The target is bacterial excinuclease ABC subunit C, possibly a single domain of it.

Target sequence: MYYVYLIRSDAHAAQRYVGFTTDLKKRLAAHNAGKSLHTAKYRPWSLVSYHAFADKRRAQEFEHYLKSGSGKAFANKRFW

Starting nanobody, numbered sequentially along the chain: EVQLVESGGGLVQAGGSLRLSCVASGIILGDFSQAWYRQPPGNERDWVATIDDDVAYYADSVKGRFTVSRDNAKNTLYLQMNSLEPEDTATYYCWDALRGIWGQGTLVTVSS

Predicted starting complex, target first:
Amino acid sequence: MYYVYLIRSDAHAAQRYVGFTTDLKKRLAAHNAGKSLHTAKYRPWSLVSYHAFADKRRAQEFEHYLKSGSGKAFANKRFW
Amino acid sequence: EVQLVESGGGLVQAGGSLRLSCVASGIILGDFSQAWYRQPPGNERDWVATIDDDVAYYADSVKGRFTVSRDNAKNTLYLQMNSLEPEDTATYYCWDALRGIWGQGTLVTVSS
């Protein structure tokens, strides 16, 4: 399975991150262990939502959509 | 109601050991990762360790001295603290990634 996930900083509520992974549990633990430069400063991160896909291409398309202008507007209204 | 409750803190001499427990209710710890943080008196909370299944990460200051573990059957997170130093004096908190919740903390005091 391929996951697109949305995480939010507990300490810095404006800090949000959208990511892609095949192993969500390990990826979230790595973020919270400071193994990613993008997310280390604003630890800890809690899970807002995740979306599982059987097809890698569809997952990547969804990730790209959420990072686009229209996708950000959608996510602000429905997820965040 | 979802709760995390820490225990096992106390006063210990430098070089000593303590084992902290964090018991969860209303949530299953095995689903996602947990972490230990500590807050020294008058300071911000500092990251200590993160665990997910068989993978554990440690802050450099505690690596080799502290071990984080989880007993999923007891829904309990542990922190084994060995070779304690006065600089380890802090309130220790457990935290859960799925719900973004903290325990109330347990005080560890390391005397020289």

Every structure and binding outcome here is a computed prediction, with no experimental measurement behind it.

## Step 1: D53→H

The binder's D53, in CDR2, forms a salt bridge with K25 on a target helix. How should D53→H rank against the running best, for now the starting design?

Far below it in predicted binding. The variant has no reliable pose, so its contacts cannot be read. Histidine lacks the negative charge that pairs with lysine, a likely cause. D53 stays.

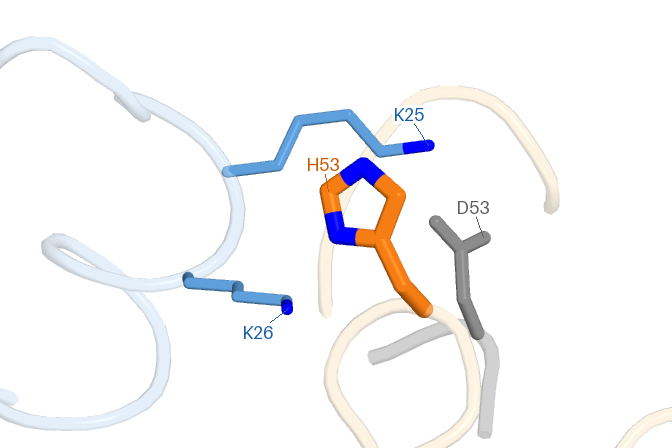
D53→H laid onto the earlier pose near target K25 and K26, with the old side chain gray, the new one orange and target residues blue. Only one of the repeated predictions is pictured each time, with dashes for its possible hydrogen bonds; a bond that most other predictions lack is treated as absent in the text.

## Step 2: Y57→Q

The binder's Y57, in CDR2, lies against target A29, A33 and K35. What is the binding outcome of Y57→Q?

Predicted binding is severely impaired, and again no dependable pose emerges. Flexible, polar glutamine is probably a poor substitute for a flat ring covering two helical alanines. Y57 stays.

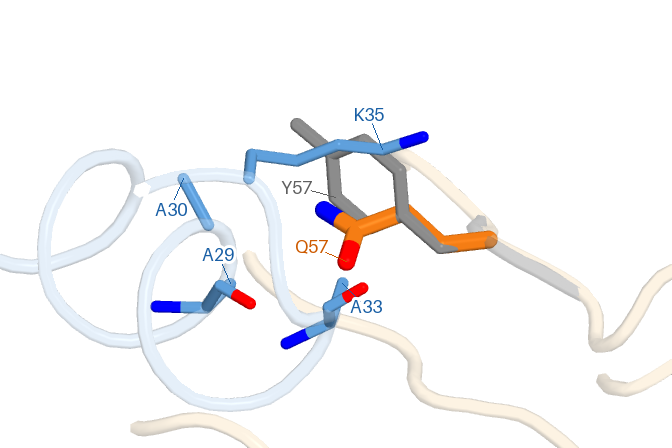
Y57→Q laid onto the earlier pose beside target A29, A30, A33 and K35.

## Step 3: T50→V

The binder's T50, in CDR2, touches target A29 and hydrogen-bonds to the backbone of target N32. Is T50→V tolerated without loss of affinity?

Yes, and predicted affinity even improves. Valine packs against N32 without the hydrogen bond, while the binder's D52 loses contact with A29. Replacing a hydroxyl with a methyl plausibly suits this alanine-rich helix face. V50 joins the running best.

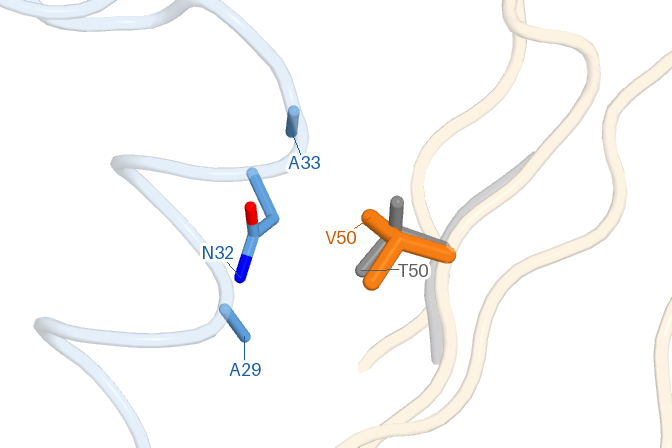
T50→V beside target A29, N32 and A33.

## Step 4: D31→W

The binder's D31, in CDR1, makes a backbone hydrogen bond to target K25. Is complex formation favored or disfavored by D31→W?

It is predicted to be favored. Tryptophan only grazes K25, so the contacts do not explain the gain. W31 is carried forward.

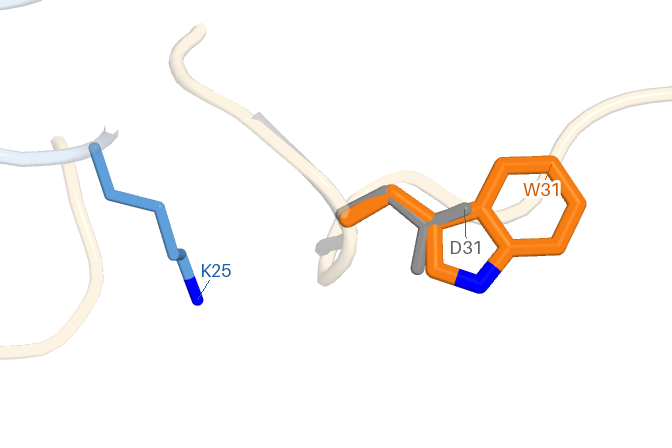
D31→W near target K25.

## Step 5: A56→T

The binder's A56, in CDR2, has no lasting contact with the target. After A56→T, does the binder hold on more or less avidly?

More avidly, the prediction suggests. Threonine makes no lasting contact either, but elsewhere W31 gains a backbone hydrogen bond to target K25, D52 a salt bridge to the same lysine, and F32 a contact with target L28. The effect may be indirect, through the shape of CDR2. T56 is kept.

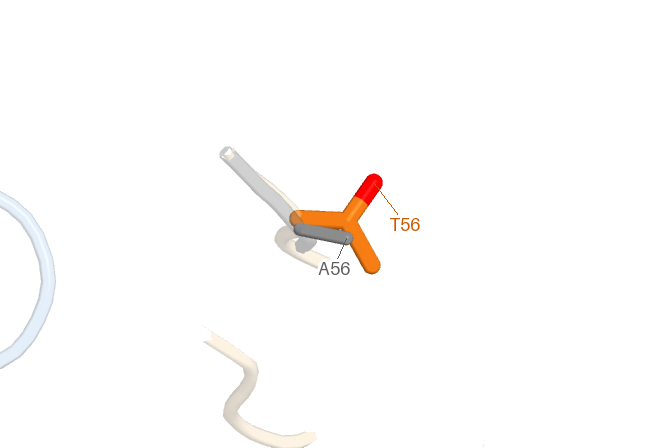
A56→T, with no target residue close enough to be drawn.

## Step 6: D52→N

The binder's D52, in CDR2, rests against target K25 and forms a salt bridge with it. Is the effect of D52→N on affinity positive, negative or null?

Strongly negative, as modelled. Asparagine hydrogen-bonds to the K25 backbone instead, and the binder's G30 and D53 lose their bonds to that lysine. Since the two side chains are similar in size, the missing charge is the likely cause. D52 stays.

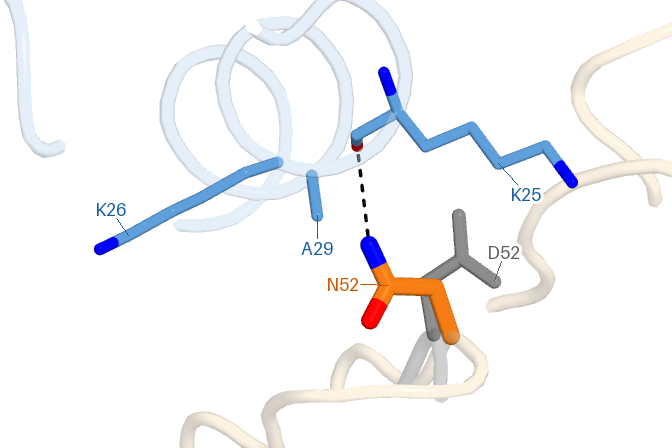
D52→N beside target K25, K26 and A29.

## Step 7: A97→V

The binder's A97, in CDR3, touches target L28 and shares a backbone hydrogen bond with L47 on a target strand. Where should A97→V rank against the running best?

Below it in predicted binding. The backbone bond survives, but valine packs against target S46 instead of L28. A branched side chain may be too bulky to settle where the methyl does. A97 stays.

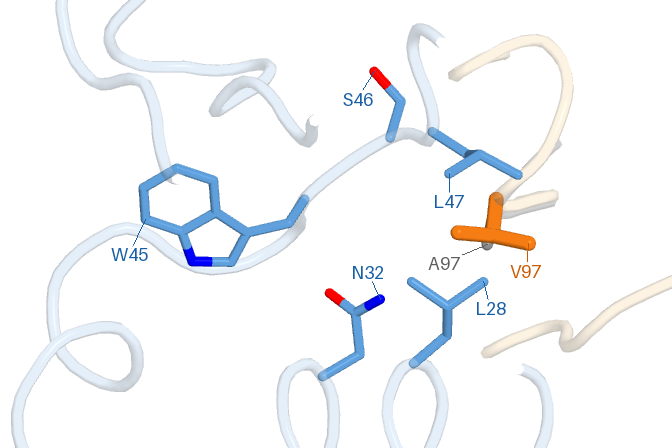
A97→V among target L28, N32, W45, S46 and L47.

## Step 8: D52→S

The binder's D52 still holds its salt bridge to target K25. How would you characterize binding after D52→S?

It is predicted to be badly impaired. Serine bonds to the K25 backbone, and the binder's F32 loses contact with target K25 and L28. The binder's R70 no longer sits near the like-charged K25, but any relief is evidently too small. Two neutral replacements now suggest that position 52 needs its charge, and D52 stays.

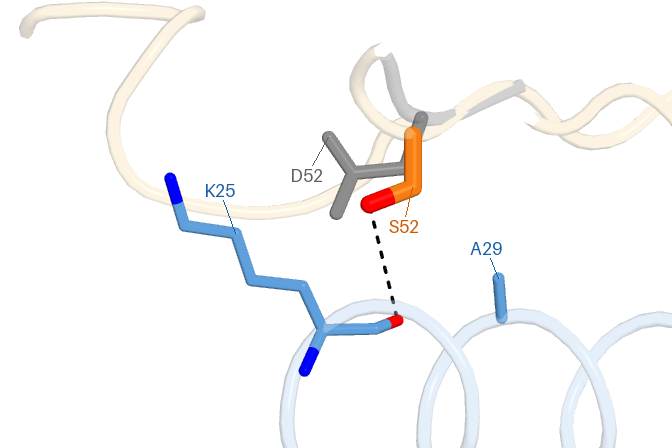
D52→S beside target K25 and A29.

## Step 9: W95→Y

The binder's W95, in CDR3, packs against target N32, P44, W45 and S46. Is W95→Y tolerated without loss of affinity?

No, predicted affinity falls sharply. Tyrosine touches target D10 and P44 and hydrogen-bonds to D10 and the backbone of W45 and S46. However, packing on N32, W45 and S46 disappears, as do the bonds from binder W31 and D52 to target K25. The broad indole, spanning helix and strand, seems worth more than the new polar contacts. W95 stays.

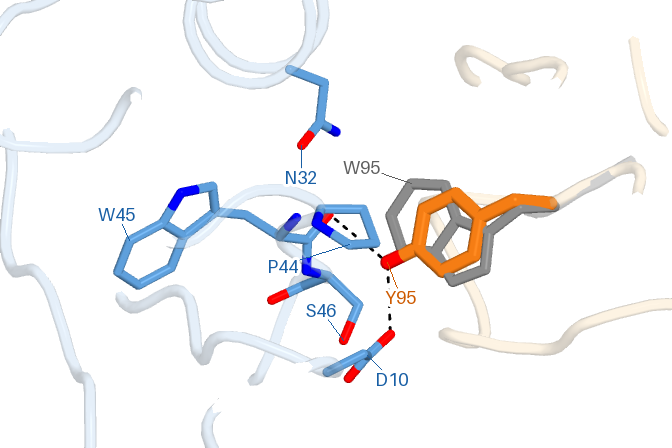
W95→Y among target D10, N32, P44, W45 and S46.

## Step 10: V50→T

In the running best, the binder's V50 nestles against target A29, N32 and A33. Does V50→T favor or disfavor the complex?

The prediction heavily disfavors it. Threonine recovers the hydrogen bond to the N32 backbone but keeps only the packing on A29, and the binder's F32 loses target L28 and Y50. Together with step 3, this suggests that nonpolar contact matters more here than that bond. V50 stays.

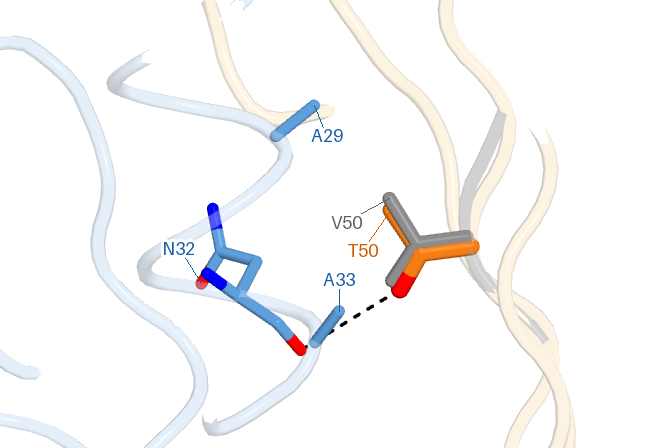
V50→T beside target A29, N32 and A33.

## Step 11: Y57→W

The binder's Y57 now covers target A29, A30, A33 and K35. After Y57→W, is the target bound more or less avidly?

Apparently neither, as predicted binding is about the same. Tryptophan covers the same residues. Set beside the glutamine result, this points to a need for an aromatic face, with no evident reward for enlarging it. Y57 stays.

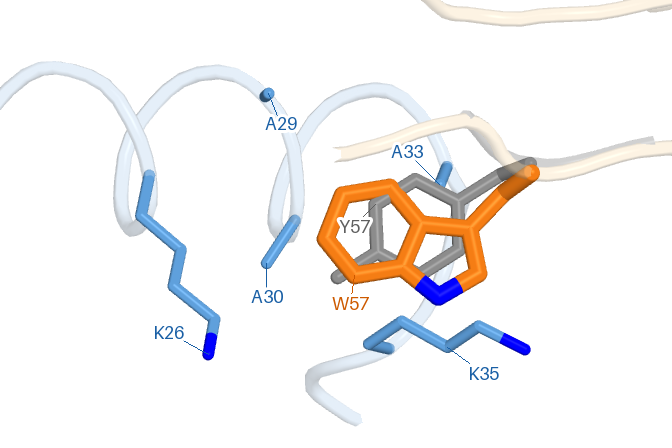
Y57→W beside target K26, A29, A30, A33 and K35.

## Step 12: D54→P

The binder's D54, in CDR2, has no persistent target contact. Is the effect of D54→P on affinity positive, negative or null?

Markedly negative in the prediction. Proline also stays clear of the target, but binder D53 loses its salt bridge to K25, V55 its contact with K26, and A97 its contact with L28. Proline restricts the backbone and may bend the loop away from the target helix. D54 stays.

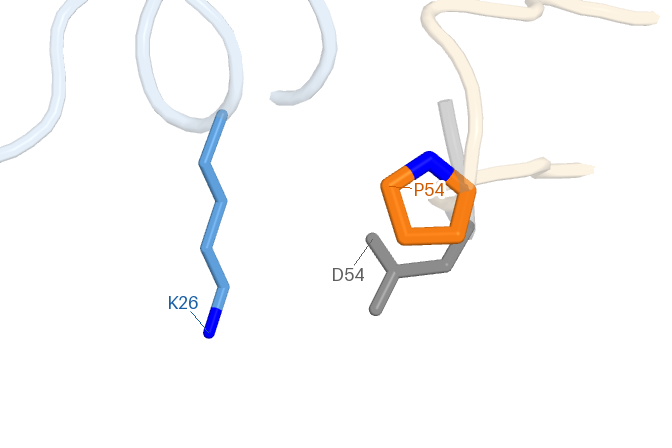
D54→P near target K26.

## Step 13: D53→S

The binder's D53 remains paired with target K25. How should D53→S rank against the running best?

Far below it in predicted binding. Serine scarcely reaches K25, and the binder's G30 and D52 lose their bonds to it too. As with histidine, the carboxylate is gone, which suggests that it helps hold the whole cluster around the lysine together. D53 stays.

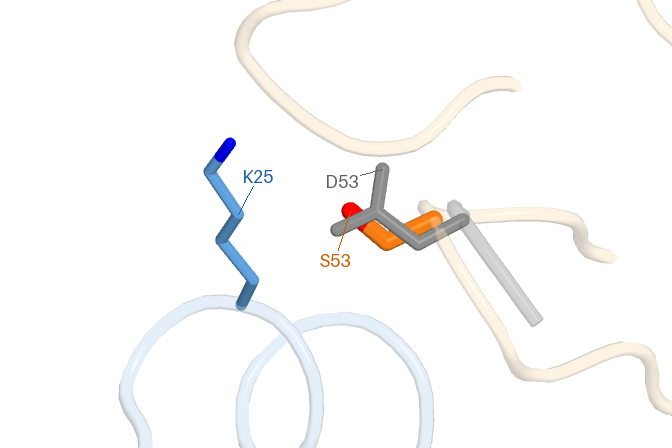
D53→S near target K25.

## Step 14: V55→T

The binder's V55, in CDR2, leans on K26 of the target helix. What is the binding outcome of V55→T?

Predicted binding is impaired. Threonine only brushes K26. The binder's D52 gains contact with target A29 but loses its K25 salt bridge, and W31 loses its bond to K25. A hydroxyl probably suits the hydrocarbon stem of K26 less well than a methyl. V55 stays.

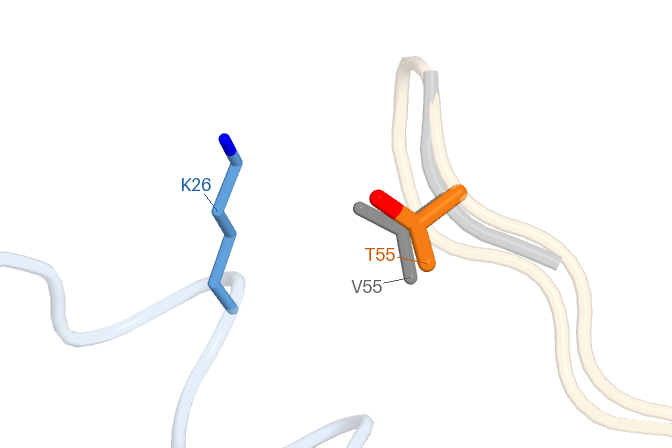
V55→T near target K26.

## Step 15: F32→L

The binder's F32, in CDR1, sits among target L24, K25, L28, L47 and Y50. Is F32→L tolerated without loss of affinity?

No, much of the predicted affinity is lost. Leucine reaches only L28 and L47, while binder W31 and D52 lose their bonds to K25 and V55 leaves K26. Though hydrophobic, leucine seems too small to fill this site between helix and strand. F32 stays.

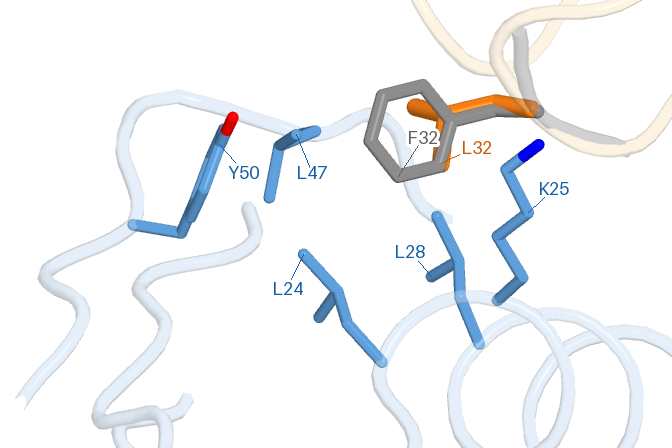
F32→L among target L24, K25, L28, L47 and Y50.

## Step 16: L98→T

The binder's L98, in CDR3, has only a glancing contact with target L47. Is complex formation favored or disfavored by L98→T?

Neither, since the prediction is essentially unchanged. Threonine touches L47 just as lightly, so this side chain probably contributes little. L98 stays.

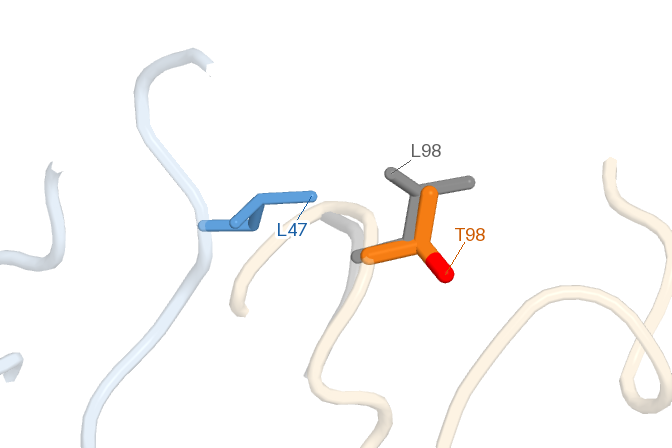
L98→T near target L47.

## What this target wants

The best design carries D31→W + T50→V + A56→T and is predicted to bind far better than the start.

Final sequence: EVQLVESGGGLVQAGGSLRLSCVASGIILGWFSQAWYRQPPGNERDWVAVIDDDVTYYADSVKGRFTVSRDNAKNTLYLQMNSLEPEDTATYYCWDALRGIWGQGTLVTVSS

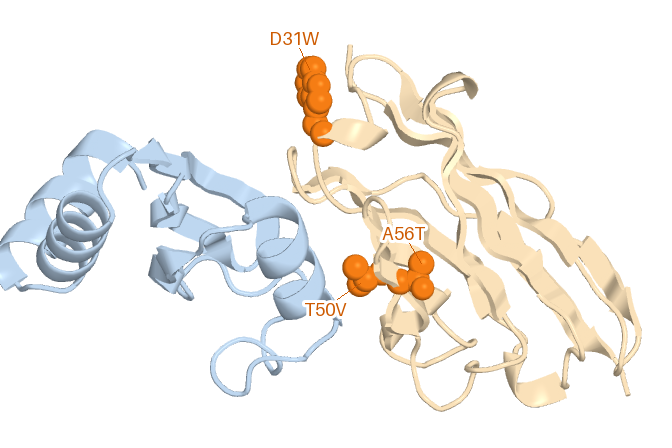
The final complex, with the target pale blue, the binder pale orange and the side chains that differ from the start as orange spheres.

The predictions favor a binder that surrounds target K25, with aspartates at 52 and 53 and backbone hydrogen bonds from 30 and 31. Along the same target helix, they favor nonpolar valines at binder positions 50 and 55 and an aromatic ring, tyrosine or tryptophan, at 57. Between helix and strand, they favor the large rings of binder F32 and W95, plus a small A97 whose backbone pairs with target L47. Binder W31 and T56 also help, though not through evident side-chain contacts, while position 98 accepts leucine or threonine.

The predictions argue against removing either negative charge beside target K25, shrinking the rings at binder positions 32 and 95, putting polar residues at 50, 55 or 57, enlarging 97, or placing proline at 54. On this target, a new hydrogen bond does not appear to repay the loss of a salt bridge or of broad packing.